# Design review: a minibinder against a bacterial methyltransferase domain-containing protein

A tyrosine on a helix near the target's N terminus stands out at this site, meeting side chains from both the first and third helices of the starting binder. The target is a bacterial methyltransferase domain-containing protein, and the binder has 63 residues. All structures and binding effects described here are computed, and none is measured.

Target sequence: MGETGGTYTEAQPGVQWYYEQYAQALADRYEALTFDGLYEGMLSFLPGAPARAADIGAGTGRDAAALARRGYRVTAVEPVREMRAVAARLHQQPVEWVADALPGLSRVEGPFELLLLSAVWMHLDEDERPFAMERVAGLLTGGGRLLMTLRHGEPPRDRRMFDVSADETEALAAQHGLRRIHRSGGDDRLGRSGVRWSRLVFEKAAETPETPEAPETAPGE

Starting design: MTEEELQEILRFLRGIAEWLQSRGFNMSDLFERMDKAAEEGPTEEQLEQFEKEILAKVDEFLQ

Folding the sequences together gives this model.
Amino acid sequence: MGETGGTYTEAQPGVQWYYEQYAQALADRYEALTFDGLYEGMLSFLPGAPARAADIGAGTGRDAAALARRGYRVTAVEPVREMRAVAARLHQQPVEWVADALPGLSRVEGPFELLLLSAVWMHLDEDERPFAMERVAGLLTGGGRLLMTLRHGEPPRDRRMFDVSADETEALAAQHGLRRIHRSGGDDRLGRSGVRWSRLVFEKAAETPETPEAPETAPGE
Amino acid sequence: MTEEELQEILRFLRGIAEWLQSRGFNMSDLFERMDKAAEEGPTEEQLEQFEKEILAKVDEFLQ
């Protein structure tokens, strides 16, 4: 039997209890905020379900599970196997897990009507952001929507994080056919001093159906 | 707990530390200590300490 990293499939009974207690400890900390609370003001921009949605950087699965409960067919993208195992213990909703991350997302197969990039974009550097935006735009259907949250404020000393502006992000998205249809700001939901957020919604231009390849020489003309 | 069980818990904790690293944290010192524990045979006391350190970083992540 192949080992899957010793998390939940091959664990001894006592070790399995340990994983369950640890998953609950993470849930008590990480999932204190609800999907509806975190994305208040953006919820009206969610496309109608059923639809395909992806949660990029899914972590403990809070947002992916919430999207699944709303009727989306959800792809949750999280590179760390042990975190995906935690999420599986915390949430019962069916979600397709993909071991991948920004900026490449090479294992993610679109198209999606909704992409959620919550609190992940600010970890990309100046060289990575253009590549990542091109990839994200390519994963959306025509008319599809990207919901993004950006953390602003002094980057913490011991974390690789960048203070990326909403203006830069809008300009970059526009270069890839993503028009900003909503922008709001706000204080940190966890009350952290000096931390503010931008909440952005982009919409990919609908691809105009090409007139069938019909110069005056098309068959039947 | 058996040596096998302790190693399995250590691998799990290391994976969660890797998740913190993906969120920008510098986990190099913790990884070095975890690697040494894996080589020498982790103890329950070491795993409890690693867990406390990881949860403290999760608390920092959420703040």

That tyrosine is the target's Y22. Each design is made from, and compared with, the incumbent, meaning the best design so far.

1. W to L at position 19, in helix 1, scores far below the starting design. The tryptophan lies against the target's Y30, V80 and M83, whereas the leucine design cannot be placed with confidence. Leucine is probably too small to replace the broad ring.

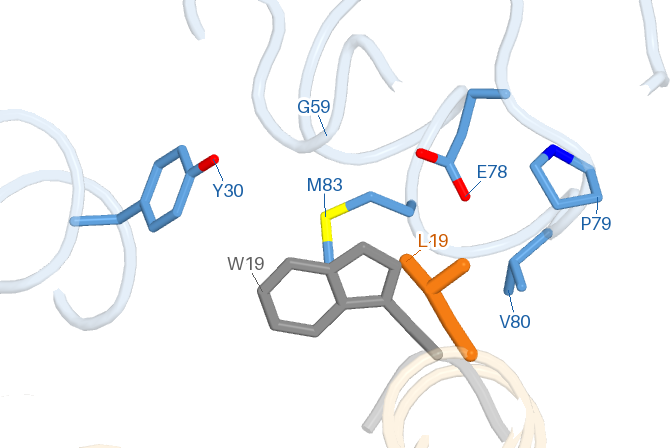
W to L at position 19, laid onto the earlier pose near target Y30, V80 and M83, with the old side chain gray, the new one orange and target residues blue. The close-ups each come from a single predicted structure, whose polar contacts are dashed; the text follows the consensus of the predictions, so the two can differ.

2. E to D at position 5, in helix 1, scores level with the incumbent and is not kept. The shorter acid still touches target V15 but loses Q12, and binder E8 leaves target A11. These contacts appear to matter little.

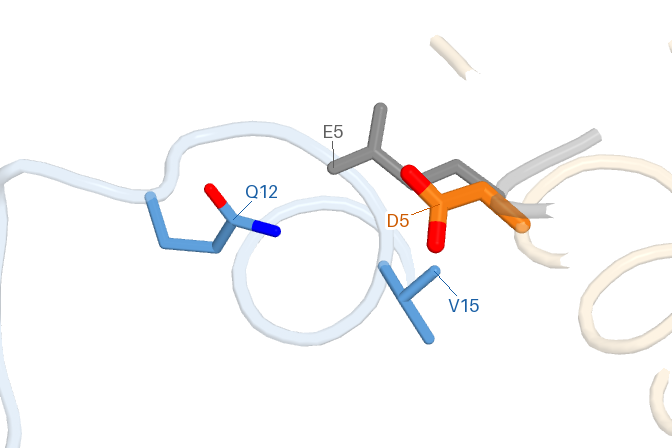
E to D at position 5, with target Q12 and V15.

3. R to L at position 23, F to Y at 25 and I to Y at 54 together make binding less likely, by the model. In the incumbent, R23 forms a salt bridge with target E78 and hydrogen bonds with G57 and R159. Binder F25 rests on target R159, and binder I54 grazes Y22. The new design has no reliable pose, and no single change can be blamed.

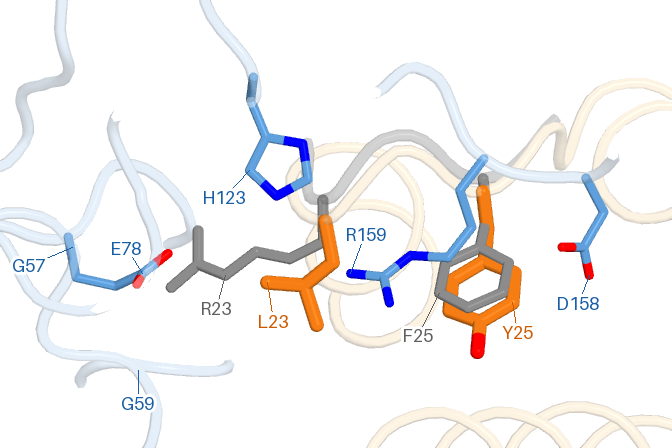
R to L at position 23 and F to Y at 25, with target G57, E78 and R159.

4. With E to H at position 8, in helix 1, the score holds steady and the incumbent stays. Histidine keeps the contact with target V15 and reaches Y8, giving up A11 and a hydrogen bond to Y19. That bond seems dispensable.

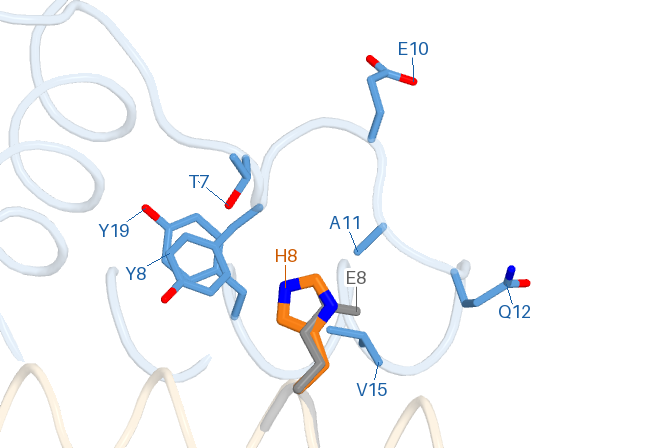
E to H at position 8, with target Y8, A11, V15 and Y19.

5. F to A at position 61, in the C-terminal tail, scores above the incumbent and is carried forward. Phenylalanine lies against target Y30 and R159, while alanine only brushes R159. The backbone hydrogen bonds to target R192 shift, with binder E60 gaining one as positions 61 and 63 lose theirs, and binder Q63 reaches target W197. Removing the ring may let the tail settle better.

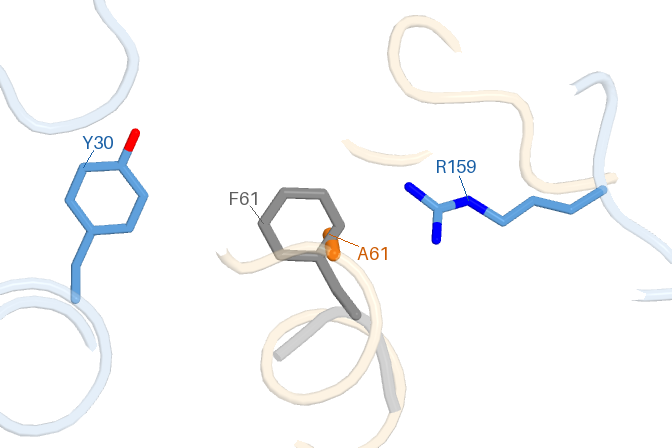
F to A at position 61, with target Y30 and R159.

6. K to R at position 57, in helix 3, makes no real difference and is dropped. Lysine only skims target D158, and arginine finds no lasting partner.

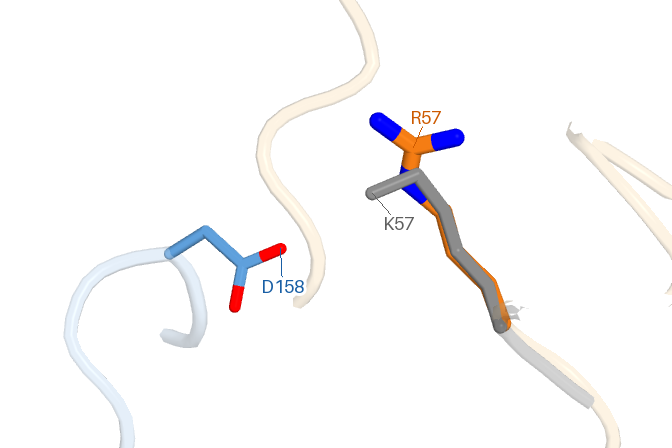
K to R at position 57, with target D158.

7. F to I at position 12, D to E at 59 and L to I at 62 give a design that scores below the incumbent. Binder F12 spans target Y19, Y22, E82 and V86, but isoleucine reaches only Y19. Position 59 keeps its salt bridge to target R29, while position 62 keeps Y30, trades R29 for L33 and loses its backbone bond to R192. The missing ring is a plausible cause, though it is not tested alone.

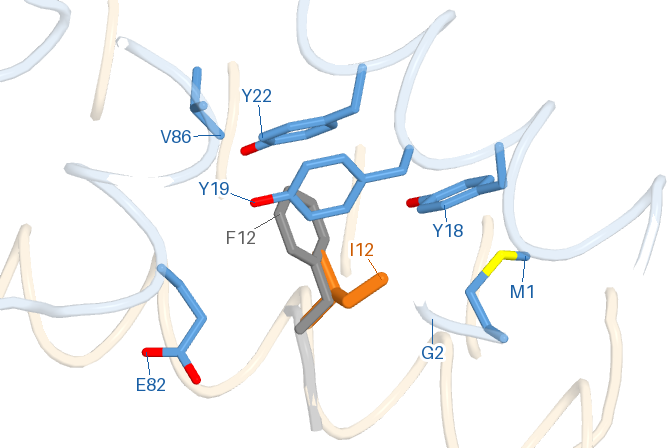
F to I at position 12, with target Y19, Y22, E82 and V86.

8. E to Y at position 5, I to Q at 9 and E to K at 51 roughly tie with the incumbent, which stays. The new tyrosine touches target G14 and V15, and the glutamine gains a hydrogen bond to Y22. The lysine remains against Y22 but lacks the glutamate's bond to target Y18. Gains and losses may cancel.

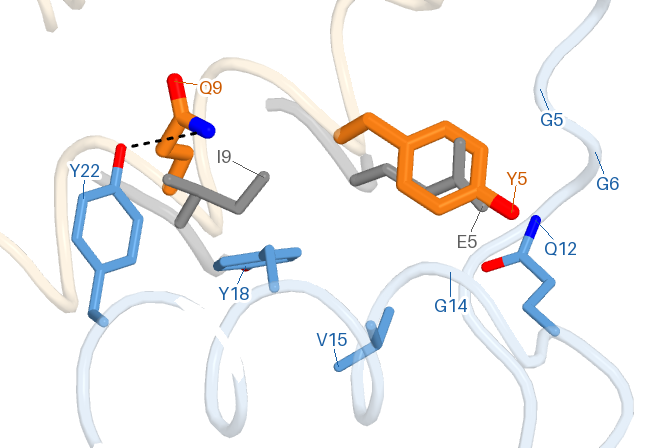
E to Y at position 5 and I to Q at 9, with target G14, V15, Y18 and Y22.

9. After E to D at position 51, in helix 3, the design is more likely to bind, by the model, and becomes the incumbent. Aspartate stays against target Y22 but loses the hydrogen bond to Y18. Elsewhere, binder L13 reaches Y18, and binder K57 forms a salt bridge with target D158. The shorter side chain may help the helices seat.

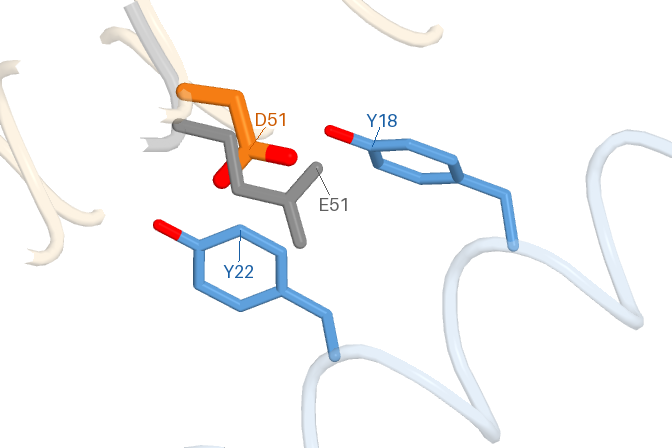
E to D at position 51, with target Y18 and Y22.

10. R to S at position 23, at the end of helix 1, scores below the incumbent. The binder's backbone still bonds to target R159, but the hydrogen bond to the backbone of G57 disappears. Serine presumably lacks the reach.

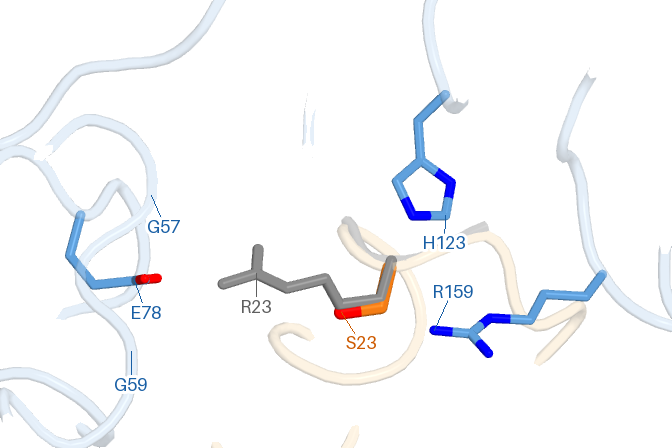
R to S at position 23, with target G57 and R159.

11. E to L at position 8 leaves binding about as likely, by the model, and is not adopted. Leucine touches target V15 and cannot hydrogen bond to Y19, while binder R11 comes near the like charge of target R81. As with histidine, losing the bond seems to cost little.

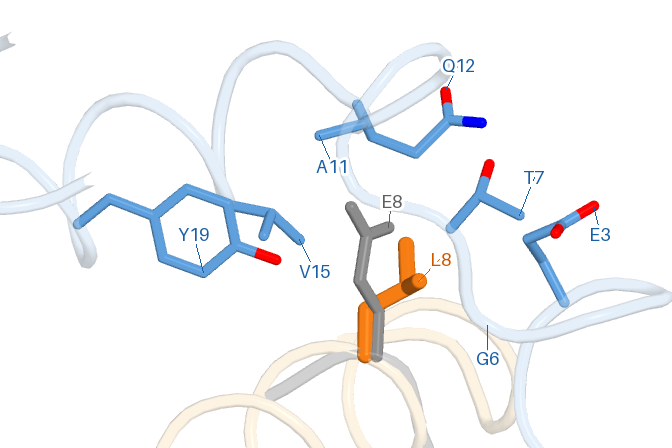
E to L at position 8, with target V15 and Y19.

12. Combining I to N at position 16, R to N at 23 and F to W at 25 puts the score far below the incumbent's. Binder I16 normally lies against target Y22 and E82, with positions 23 and 25 engaging G57 and R159. No trustworthy pose emerges. Lost hydrophobic packing, shorter reach and added bulk could each contribute.

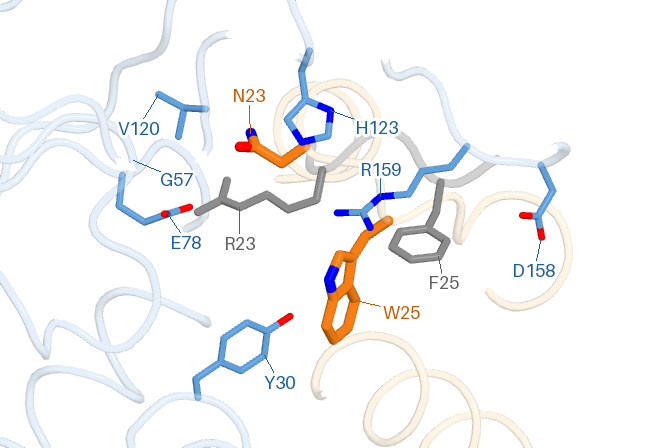
R to N at position 23 and F to W at 25, laid onto the earlier pose near target G57, D158 and R159.

13. D to E at position 29, L to P at 62 and Q to F at 63 score above the incumbent, and all are carried forward. Where glutamine hardly meets target R192, phenylalanine nestles among Y30, A119, L190 and W197, and its backbone bonds to R151 and R192. Proline keeps target Y30, releases R29 and L190, and moves its backbone bond from R192 to R159. Binder position 29, in helix 2, has no stable contact either way. The new aromatic packing is the likeliest explanation, but no design isolates it.

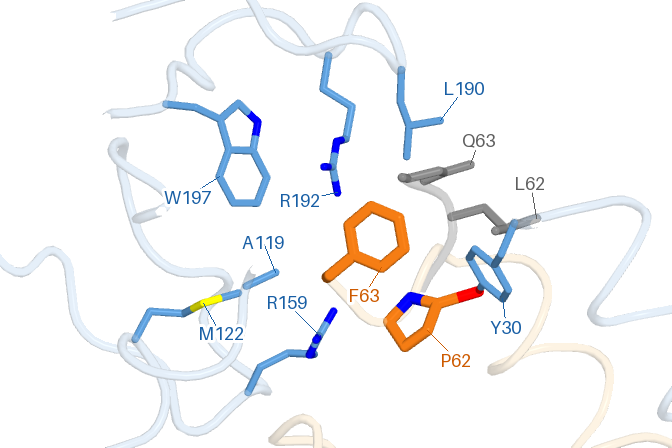
Q to F at position 63 and L to P at 62, with the old binder laid onto the new pose near target Y30, A119, L190 and W197.

14. By the model, L to Q at position 13, I to W at 16 and R to S at 23 make binding far less likely. The original leucine and isoleucine both cover target Y22, and the leucine also meets Y18. The new pose is uncertain. Serine at 23 is already unfavorable alone, and disturbing the packing around Y22 may add to the damage.

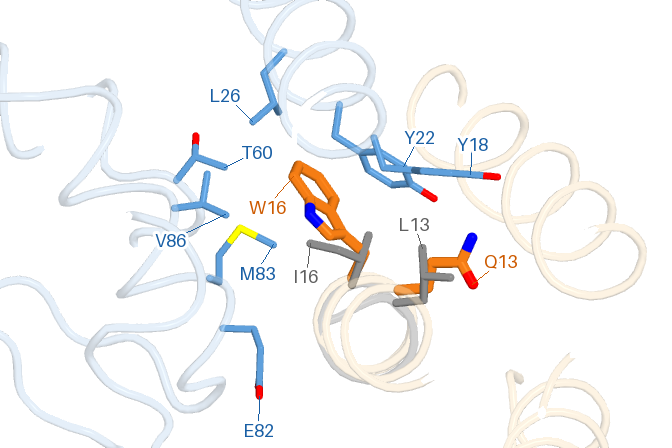
I to W at position 16 and L to Q at 13, with target Y18, Y22 and L26.

15. G to V at position 15, in helix 1, scores far below the incumbent. Glycine sits just within reach of target V80 and E82. Valine presses on E82, while binder W19 loses target L26 and binder F12 loses target V15. The branched side chain probably wedges the helix away.

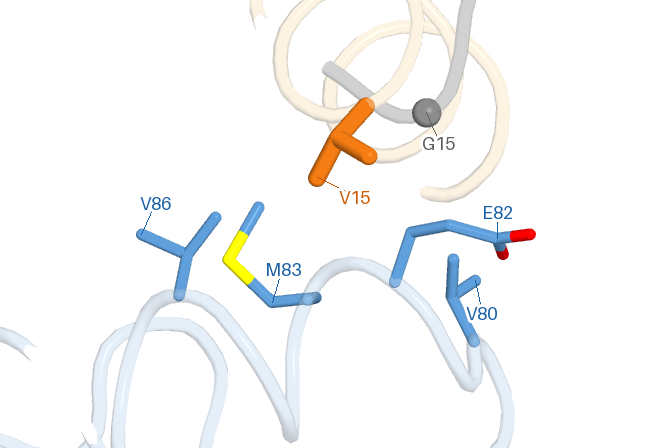
G to V at position 15, with target V80 and E82.

16. A to F at position 61 scores on a par with the incumbent, so alanine stays. The restored ring meets target Y30, and the backbone bond to R159 is lost. Alanine's advantage in design 5 apparently depends on the surrounding tail, which now differs.

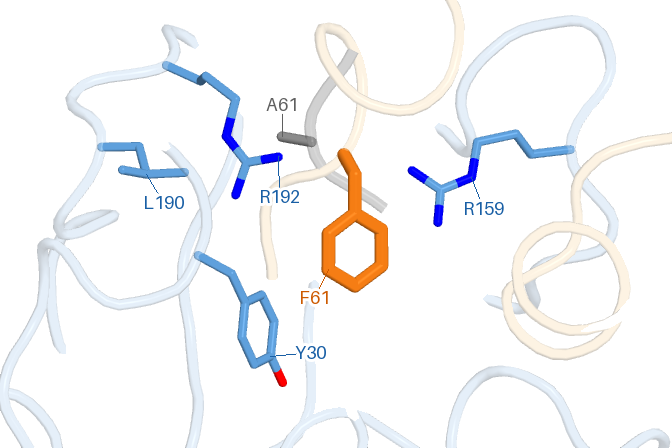
A to F at position 61, with target Y30 and R159.

17. A design with E to W at position 8, I to F at 16 and D to F at 51 is less likely to bind, by the model. The tryptophan adds target Y8 and A11, and the ring at 16 adds L26, E82, M83 and V86. However, position 51 loses target Y18 and its hydrogen bonds to Y22, binder F12 loses V15 and Y18, and binder E18 approaches the like charge of E82. The added bulk may displace more useful contacts.

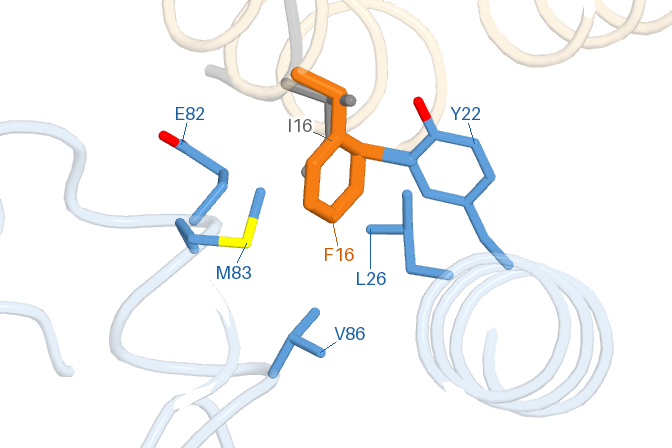
I to F at position 16, with target Y22, L26, E82, M83 and V86.

18. W to V at position 19 scores far below the incumbent. Valine still touches target V80 and M83 but misses L26. Backbone hydrogen bonds also vanish between binder V58 and target Y30, and between the tail and R159, suggesting that the tryptophan helps position distant parts of the binder.

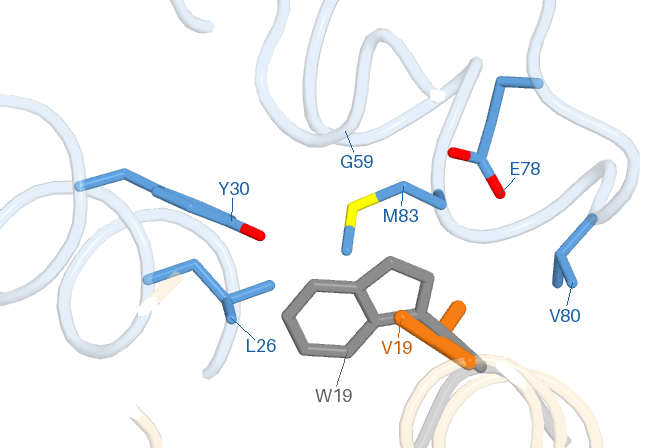
W to V at position 19, with target L26, V80 and M83.

The best overall is design 13, which scores far above the start and has a confidently predicted interface. It carries D to E at position 29, E to D at 51, F to A at 61, L to P at 62 and Q to F at 63.

Final design: MTEEELQEILRFLRGIAEWLQSRGFNMSELFERMDKAAEEGPTEEQLEQFDKEILAKVDEAPF

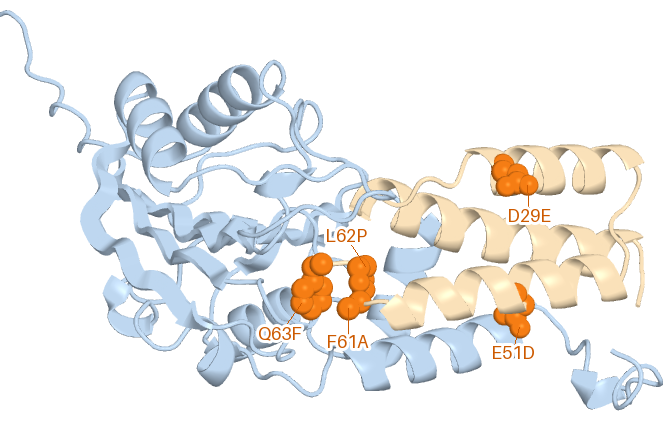
The final complex, with the target pale blue, the binder pale orange and side chains that differ from the start as orange spheres.

The predictions favor a first helix with tryptophan at 19 against target L26, V80 and M83, glycine at 15 for close approach, and arginine at 23 reaching the backbone of target G57. Combined changes suggest, less firmly, keeping phenylalanine at 12 and medium-sized aliphatic side chains at 13 and 16 around target Y22. On helix 3, aspartate is preferred to glutamate at 51. The favored tail pairs proline at 62 with phenylalanine at 63, whose ring lies among target Y30, A119, L190 and W197. Binder positions 5, 8 and 57 tolerate the single changes tried. The model argues against shrinking 19 or 23, placing a branched side chain at 15, or loading 8, 16 and 51 with aromatics together.